The target is an ester cyclase from Natrialbaceae.

Target sequence: MITTPEENKEIVRKFPEEVISEQNIDLIDEIATEDVIDHHDTFGKTQGREALKETTEYLYEAFSGPSATVKDVVAESNRVAIRWSSRGIHEGEFMGFEPTGKAYVIEVTMFARMKDGKIAERWVLSDTLGMLQQFGVIEQPNS

Starting antibody Fv, numbered sequentially along each chain: VH: QVQLQESGPGLVEPSGTLSLTCAVSGGSIERMTVWTWVRQTPGTGLEWIGEIDNHGITDYNPSLKSRVTISVDKSKNQFSLKLSSVIAADTAAYYCARNSRFNLFEGYWGQGTLVTVSS VL: DIQMTQSPSSLSASVGDRVSITCRASQNIRYNLNWYQQKPGKAPKLLINAFNLRASGVPSRVSGSGSGTDFTLTISSLQSEDFATYYCQQHNSEPYTFGQGTKVEIK

In silico complex, binder last:
Amino acid sequence: MITTPEENKEIVRKFPEEVISEQNIDLIDEIATEDVIDHHDTFGKTQGREALKETTEYLYEAFSGPSATVKDVVAESNRVAIRWSSRGIHEGEFMGFEPTGKAYVIEVTMFARMKDGKIAERWVLSDTLGMLQQFGVIEQPNS
Amino acid sequence: QVQLQESGPGLVEPSGTLSLTCAVSGGSIERMTVWTWVRQTPGTGLEWIGEIDNHGITDYNPSLKSRVTISVDKSKNQFSLKLSSVIAADTAAYYCARNSRFNLFEGYWGQGTLVTVSS
Amino acid sequence: DIQMTQSPSSLSASVGDRVSITCRASQNIRYNLNWYQQKPGKAPKLLINAFNLRASGVPSRVSGSGSGTDFTLTISSLQSEDFATYYCQQHNSEPYTFGQGTKVEIK
Repeated sequence: MITTPEENKEIVRKFPEEVISEQNIDLIDEIATEDVIDHHDTFGKTQGREALKETTEYLYEAFSGPSATVKDVVAESNRVAIRWSSRGIHEGEFMGFEPTGKAYVIEVTMFARMKDGKIAERWVLSDTLGMLQQFGVIEQPNS
Repeated sequence: QVQLQESGPGLVEPSGTLSLTCAVSGGSIERMTVWTWVRQTPGTGLEWIGEIDNHGITDYNPSLKSRVTISVDKSKNQFSLKLSSVIAADTAAYYCARNSRFNLFEGYWGQGTLVTVSS
Repeated sequence: DIQMTQSPSSLSASVGDRVSITCRASQNIRYNLNWYQQKPGKAPKLLINAFNLRASGVPSRVSGSGSGTDFTLTISSLQSEDFATYYCQQHNSEPYTFGQGTKVEIK
């Protein structure tokens, strides 16, 4: 199935708006290929929907009140680039740190390769260092 | 607490296959872990060989990729290394390790085992 | 491959000394750097994660700093158990590469 760039934008928007903001984990089965490749600055490289669900559910457990606001989406051919602002509260264990109760606000970017109307491969930068600094669990350089 | 132990033949003939097993005790495989092989020689120092995650997905050092296989046996809580077509330069201390996927907070290493490729 | 260059290759020091070891990456690795300590006949032991996070049980006299391409491991007051070889490792991109090591010897 070949999808237009506009259709691809709508598919990709579902990740921040529904998978993250509404915690709709099952939507991953509809918007990602079975063997989806994820390049994520927090989790490294994973492959498969089950791994993508596992890393996403880890975030659900670490943070409460997740909210992602899409800032920009562009698409051409089978590529989509999306930018969103993500916020929440650190109420579960994250990367070995006990919950701090502190809020975070970060900018997230994702570049996606589409196949048959689904995300086949993505590259995500989620500002993990910035989150850890906002939680106060690591020092901010030269502040 | 979590302990890793390498085992396997310490001597391998040239052109043969190096085969090692890493047994994990004192804990089970948890979500967000990767199982890693590293080797060390005076000539090349520490060299990352590759890793396998809890879903069975492997990543290998490109310099070794054509000769290396890492696999996991979840029922035995073990993972393994096979390196084919060995040469003298493959003589090294081989370590298994368990890391978090984050590679930020832990690295449990085995004691290491010396494997010599006889010439 | 990202090349990791440690400096110095060895140093001699006395108990109580402050020592610093540097590690330079051939390209930007952000915060993706670990430090390991290795004693003869033993596996490397993780000391520092993410350039400055101490692993469990690592004393406060051991600290890391830096980011990007230049990183430093500092031991503020050297103790007898600190005489060992130290390695940095990047985990920004495969293959994950190690520095050549720095041997810290008793003077």

All structures and effects described here came from computation, and none was measured in an experiment.

## Trial 1

Heavy-chain R31I/R101L/F102L replaced three contact residues. R31 had formed a salt bridge with target E61 and touched E54. R101 had hydrogen-bonded to the backbone of target F43 and K45, and F102 had rested against target T42, F43, Y58 and M95.

The combination was predicted to be very harmful, and no reliable complex emerged. Aliphatic side chains cannot supply arginine's polar bonds or phenylalanine's flat face, though any of these losses could have been responsible.

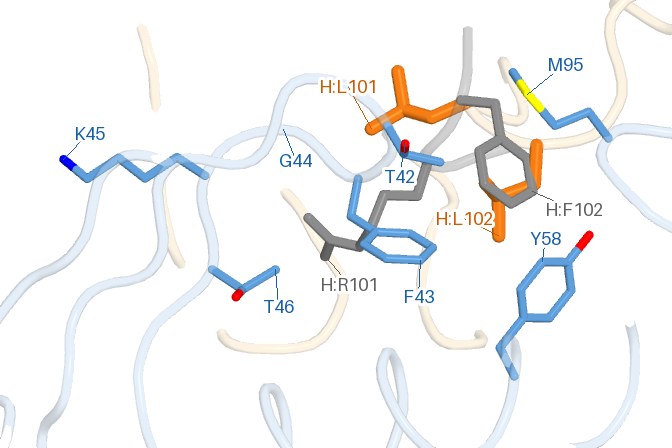
Heavy-chain R101L/F102L near target F43, K45, Y58 and M95, with old side chains gray, new ones orange and target residues blue. Only one of the repeated predictions is pictured each time, with dashes for its possible hydrogen bonds; some don't hold up in repeat predictions, and the text doesn't count them.

## Trial 2

Heavy-chain R101W/F105I exchanged the backbone-binding arginine and a ring that had covered target M95 and G96.

This pair was predicted to be harmful. W101 lay against target T46, A51, E54 and T55 without the backbone hydrogen bonds, and I105 made no lasting contact. Added bulk apparently did not make up for the lost interactions.

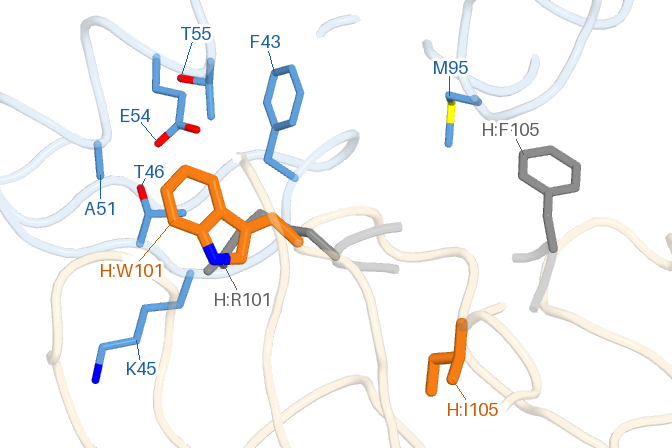
Heavy-chain R101W/F105I with target F43, K45, T46, E54 and M95.

## Trial 3

Heavy-chain N54T/D59F came with light-chain L53I. N54 had hydrogen-bonded to target E54, D59 had paired with target K45, and L53 had touched target F97 and I138.

The set was predicted to be harmless but brought no gain, so it was dropped. T54 only grazed target E54, F59 lay against K45 and T46, and I53 kept only I138. The lost polar bonds seemed dispensable, or were offset by the new ring's packing.

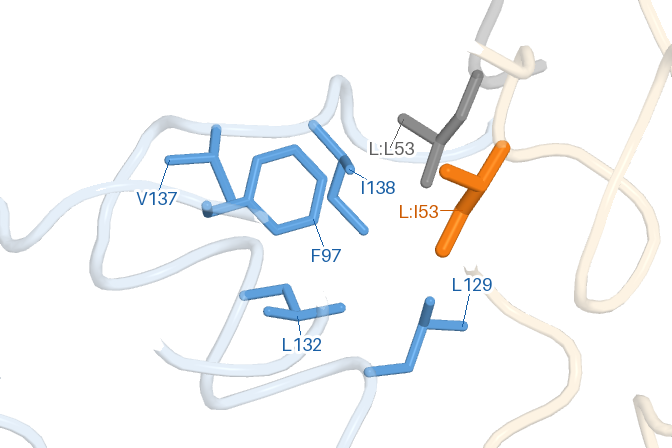
Light-chain L53I with target F97, L132 and I138.

## Trial 4

Heavy-chain N99W/N103D altered two CDR-H3 residues that had no consistent contact with the target.

The mutations were predicted to be helpful and were carried forward. W99 still made no stable contact, and D103 merely brushed target M95 and G96. However, heavy-chain F102 traded target T42 for T55 and gained a backbone hydrogen bond to Y58, while heavy-chain N54 lost its bond to E54. The benefit may have been indirect, through a reseated loop.

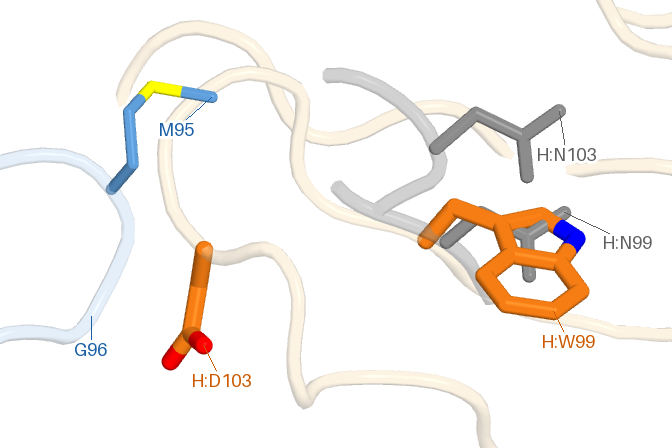
Heavy-chain N99W/N103D near target M95 and G96, with the old binder laid onto the new pose.

## Trial 5

Heavy-chain S100D was paired with light-chain R30G. S100 had made no regular contact, and R30 had only skimmed target D41.

Predicted to be harmless, the pair left the best design so far in place. Neither new residue engaged the target, and presumably there had been little to lose at this stage.

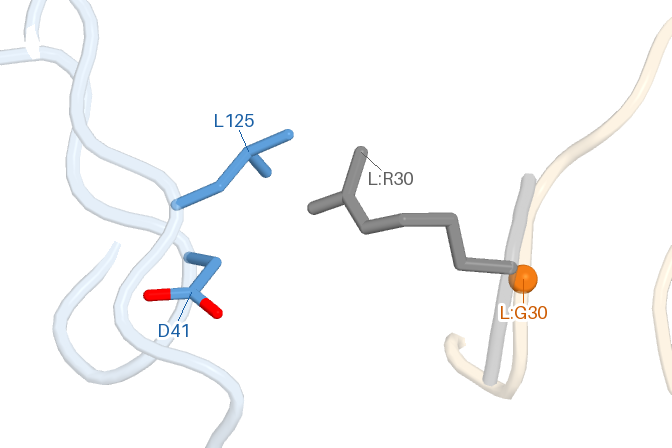
Light-chain R30G with target D41 and L125.

## Trial 6

Heavy-chain I29A/H55F accompanied light-chain N32K. Only H55 had held a steady contact, lying on target E50, A51 and E54 and hydrogen-bonding to E54.

These mutations were predicted to be helpful, and all were kept. F55 stayed on target E50 and A51 without the hydrogen bond, while A29 made no contact. K32 bonded to the backbone of target D41, and salt bridges appeared from light-chain R30 to D41 and heavy-chain R31 to E54. A firmer hold on D41 was one plausible explanation, although no mutation was tested alone.

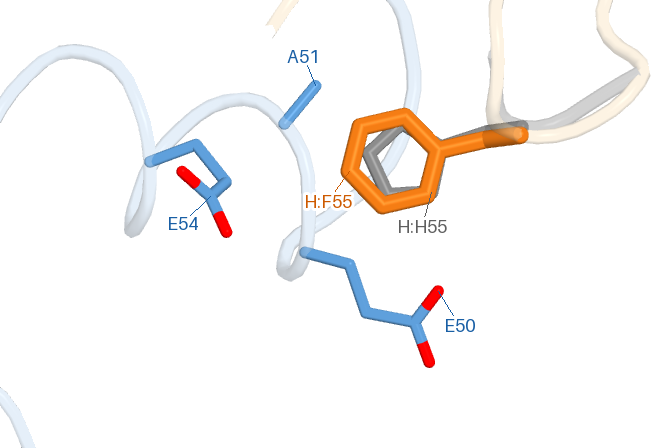
Heavy-chain H55F with target E50, A51 and E54.

## Trial 7

Heavy-chain R31K/F102L made two conservative swaps. R31 had formed salt bridges with target E54 and E61, and F102 had sat among target F43, E54, T55 and Y58.

The prediction was that they would be very harmful. K31 retained target E54 but lost E61. L102 kept F43 and Y58, including the backbone bond, but lost E54 and T55. Preserving charge and hydrophobicity was apparently insufficient without the broader guanidinium group, the ring, or both.

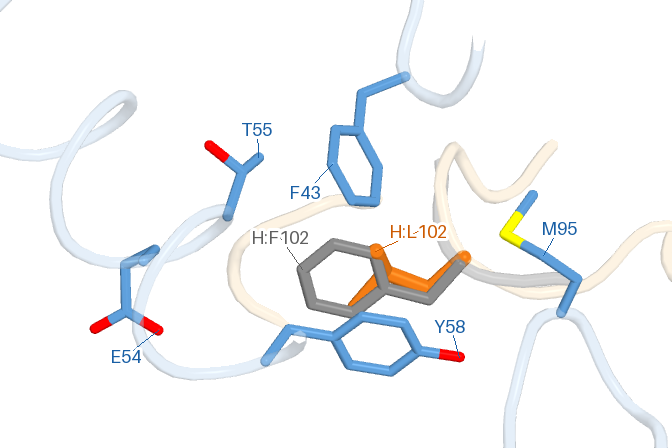
Heavy-chain F102L with target F43, E54, T55 and Y58.

## Trial 8

Heavy-chain I57S and light-chain Y31R replaced residues resting on target Q47 and L129, respectively.

Together they were predicted to be harmless, and neither was adopted. S57 hardly reached Q47, suggesting that this contact mattered little. R31 still touched L129, probably through the hydrocarbon part of its side chain.

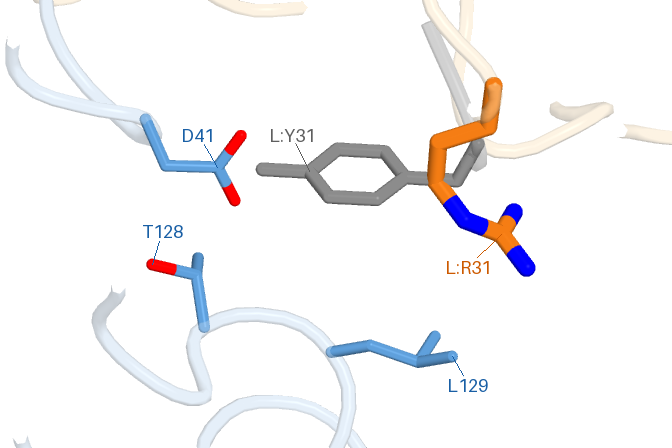
Light-chain Y31R with target D41, T128 and L129.

## Trial 9

Heavy-chain M32G was combined with light-chain E94L. M32 had leaned on target A51 and E54, while E94 had scarcely met target K45.

This trial was predicted to be helpful and became the best design so far. The G32 backbone hydrogen-bonded to target E54, and L94 packed against K45, as did heavy-chain D59. Heavy-chain F102 gained a backbone bond to target G96, although heavy-chain R31 lost its E54 salt bridge. Glycine may have allowed a closer approach to the helix, and leucine may have suited the lysine's hydrocarbon stem.

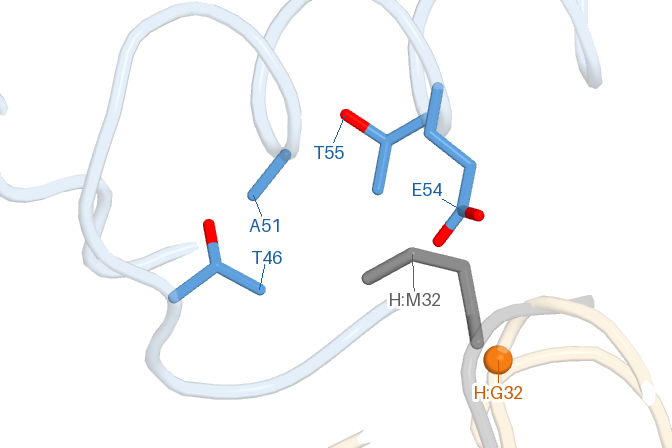
Heavy-chain M32G with target A51, E54 and T55.

## Trial 10

Heavy-chain D103N/F105Q changed an aspartate on the fringe of target M95 and G96 and a ring lying on G96 and F97.

The result was predicted to be harmless, with no improvement to keep. N103 remained marginal, while Q105 touched target F97 and hydrogen-bonded to the G96 backbone. That bond may have compensated for the ring, and the charge at heavy-chain 103 appeared unnecessary.

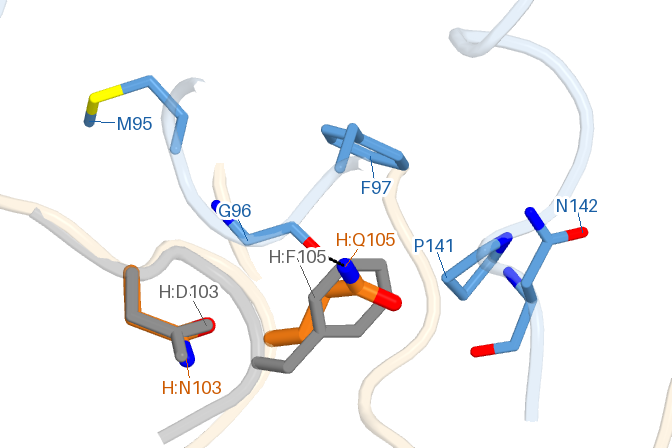
Heavy-chain D103N/F105Q with target M95, G96 and F97.

## Trial 11

Heavy-chain R101Y/D103E replaced the arginine bonded to the target F43 and K45 backbone and lengthened the aspartate near target M95.

Doing so was predicted to be very harmful. No trustworthy pose was available to explain why. Losing arginine was the likelier cause, since tyrosine cannot match its array of hydrogen-bond donors, but E103 could have contributed.

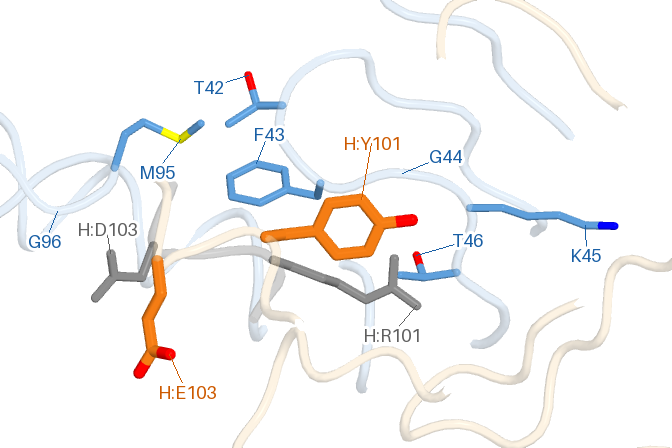
Heavy-chain R101Y/D103E with target F43, K45, M95 and G96.

## Trial 12

Heavy-chain F102W came with light-chain L53Y/L94Q. F102 had contacted target F43, E54, T55, Y58 and G96, L53 had touched F97 and I138, and L94 had covered K45.

The three were predicted to be harmful. W102 lost target T55 and shifted its backbone bond from G96 to M95. Y53 kept the leucine's partners, but Q94 let go of K45. An oversized ring or weaker packing around K45 could account for the decline.

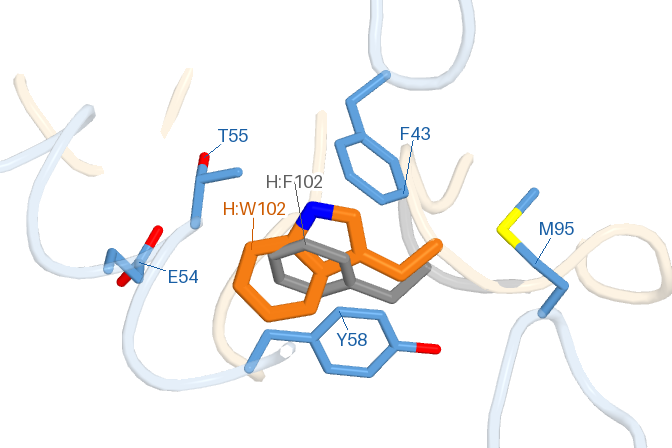
Heavy-chain F102W with target F43, T55, Y58 and M95.

## Trial 13

Heavy-chain D59T and light-chain F51W changed the salt-bridge partner of target K45 and a ring touching target L129.

They were predicted to be harmless overall and were not retained. T59 lost contact, whereas W51 spread across target T128, L129 and L132. Heavy-chain R101 gave up the K45 backbone and bonded to target E54 and T55. Gains and losses may have cancelled.

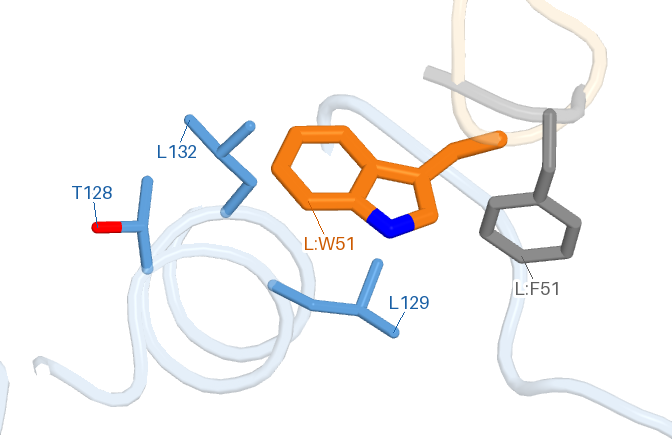
Light-chain F51W with target T128, L129 and L132.

## Trial 14

Heavy-chain D59N joined light-chain K32R/R54Q. D59 had paired with target K45, K32 had bonded to the target D41 backbone, and R54 had made no persistent contact.

Again the mutations were predicted to be harmless, and the best design so far stood. N59 only grazed K45, R32 only grazed D41 and T42, and heavy-chain G32 lost its bond to target E54. The contacts did not explain why these losses cost so little.

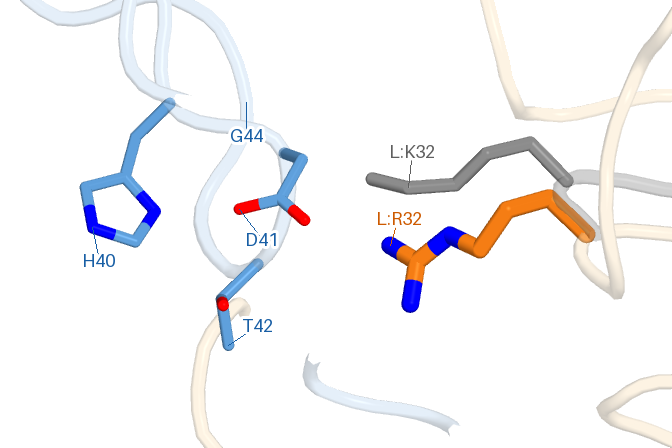
Light-chain K32R with target H40, D41 and T42.

## Trial 15

Heavy-chain F55V was tried with light-chain L53Y. F55 had covered target E50, A51 and E54, and L53 had touched target F97 and I138.

This combination was predicted to be very harmful. V55 reached only E50, and Y53 only I138. Valine was probably too short to cover the helix, although L53Y had also appeared in the harmful trial 12 and could have shared the blame.

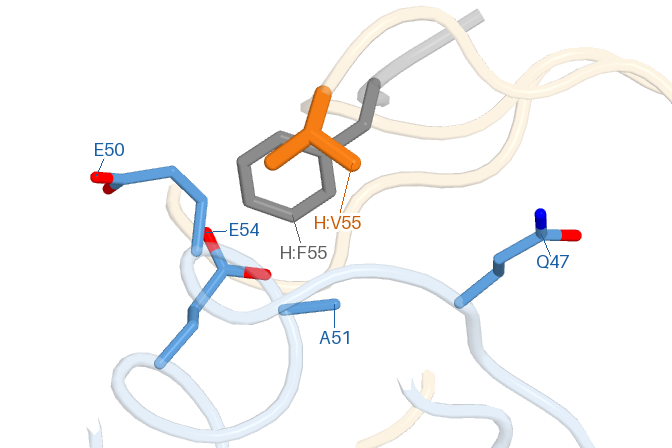
Heavy-chain F55V with target E50, A51 and E54.

## Trial 16

Heavy-chain I57L/R101Q altered the isoleucine on target Q47 and the arginine bonded to the backbone of target F43 and K45.

The pair was predicted to be harmful. L57 extended over target K45, T46 and Q47, but Q101 kept only the F43 backbone bond. The shorter, neutral glutamine seemed unable to span the strand as arginine had.

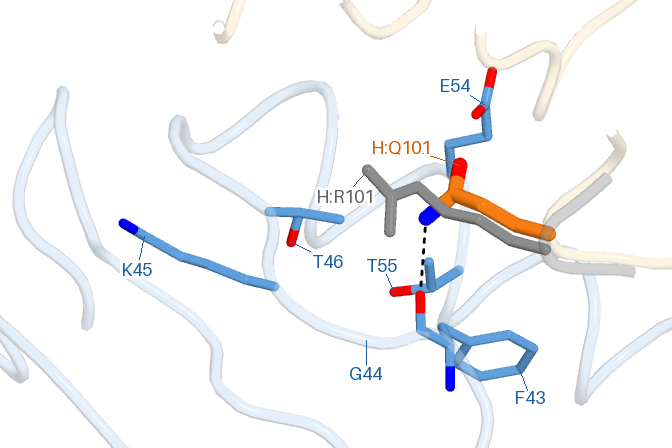
Heavy-chain R101Q with target F43, K45 and T46.

## Trial 17

Heavy-chain F102E came with light-chain R30K/Y31I. F102 had sat among target F43, E54, T55 and Y58. R30 had formed a salt bridge with target D41 and touched L125, while Y31 had bonded to the D41 backbone and touched L129.

The set was predicted to be very harmful and gave no dependable pose. Placing a carboxylate among aromatic rings and beside target E54 was a likely cause, though the light-chain mutations may also have loosened the hold on D41.

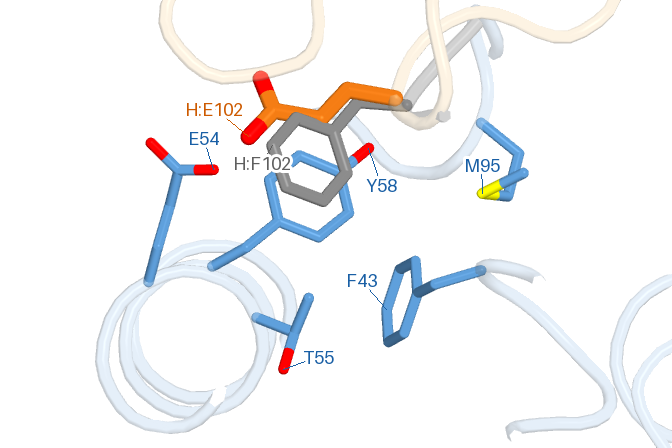
Heavy-chain F102E with target F43, E54, T55 and Y58, the variant laid onto the earlier design's pose.

## The best design and what the target wants

The best design came from trial 9 and carried heavy-chain I29A/M32G/H55F/N99W/N103D and light-chain N32K/E94L. It was predicted to be far better than the start, with a confidently modelled interface.

Its sequence: VH: QVQLQESGPGLVEPSGTLSLTCAVSGGSAERGTVWTWVRQTPGTGLEWIGEIDNFGITDYNPSLKSRVTISVDKSKNQFSLKLSSVIAADTAAYYCARWSRFDLFEGYWGQGTLVTVSS VL: DIQMTQSPSSLSASVGDRVSITCRASQNIRYKLNWYQQKPGKAPKLLINAFNLRASGVPSRVSGSGSGTDFTLTISSLQSEDFATYYCQQHNSLPYTFGQGTKVEIK

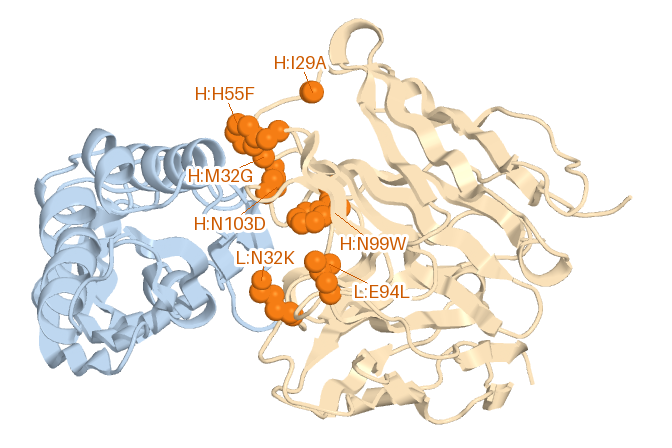
The whole final complex, with the target pale blue, the binder pale orange and side chains that differ from the start as orange spheres.

The predictions favored a heavy-chain core with arginine at 101, bonding to the backbone of target F43 and K45, and phenylalanine at 102, between target F43 and the helix bearing T55 and Y58. Along that helix they favored heavy-chain R31 reaching target E61, glycine at 32 bonding to E54, and a ring at 55 covering E50, A51 and E54.

Around this core, the favored design held target D41 with light-chain R30, Y31 and K32, and covered target K45 with light-chain L94. Heavy-chain L104 and F105 and light-chain F51 and L53 met the largely hydrophobic surface at target M95, F97, L129 and I138. Heavy-chain 57 and 59 tolerated varied side chains, and glutamine could stand in at 105.

The predictions argued against replacing heavy-chain R31, R101 or F102, even conservatively, and against shrinking heavy-chain F55 or putting tyrosine at light-chain 53. Every trial changed several residues, so these preferences remained inferences from combinations.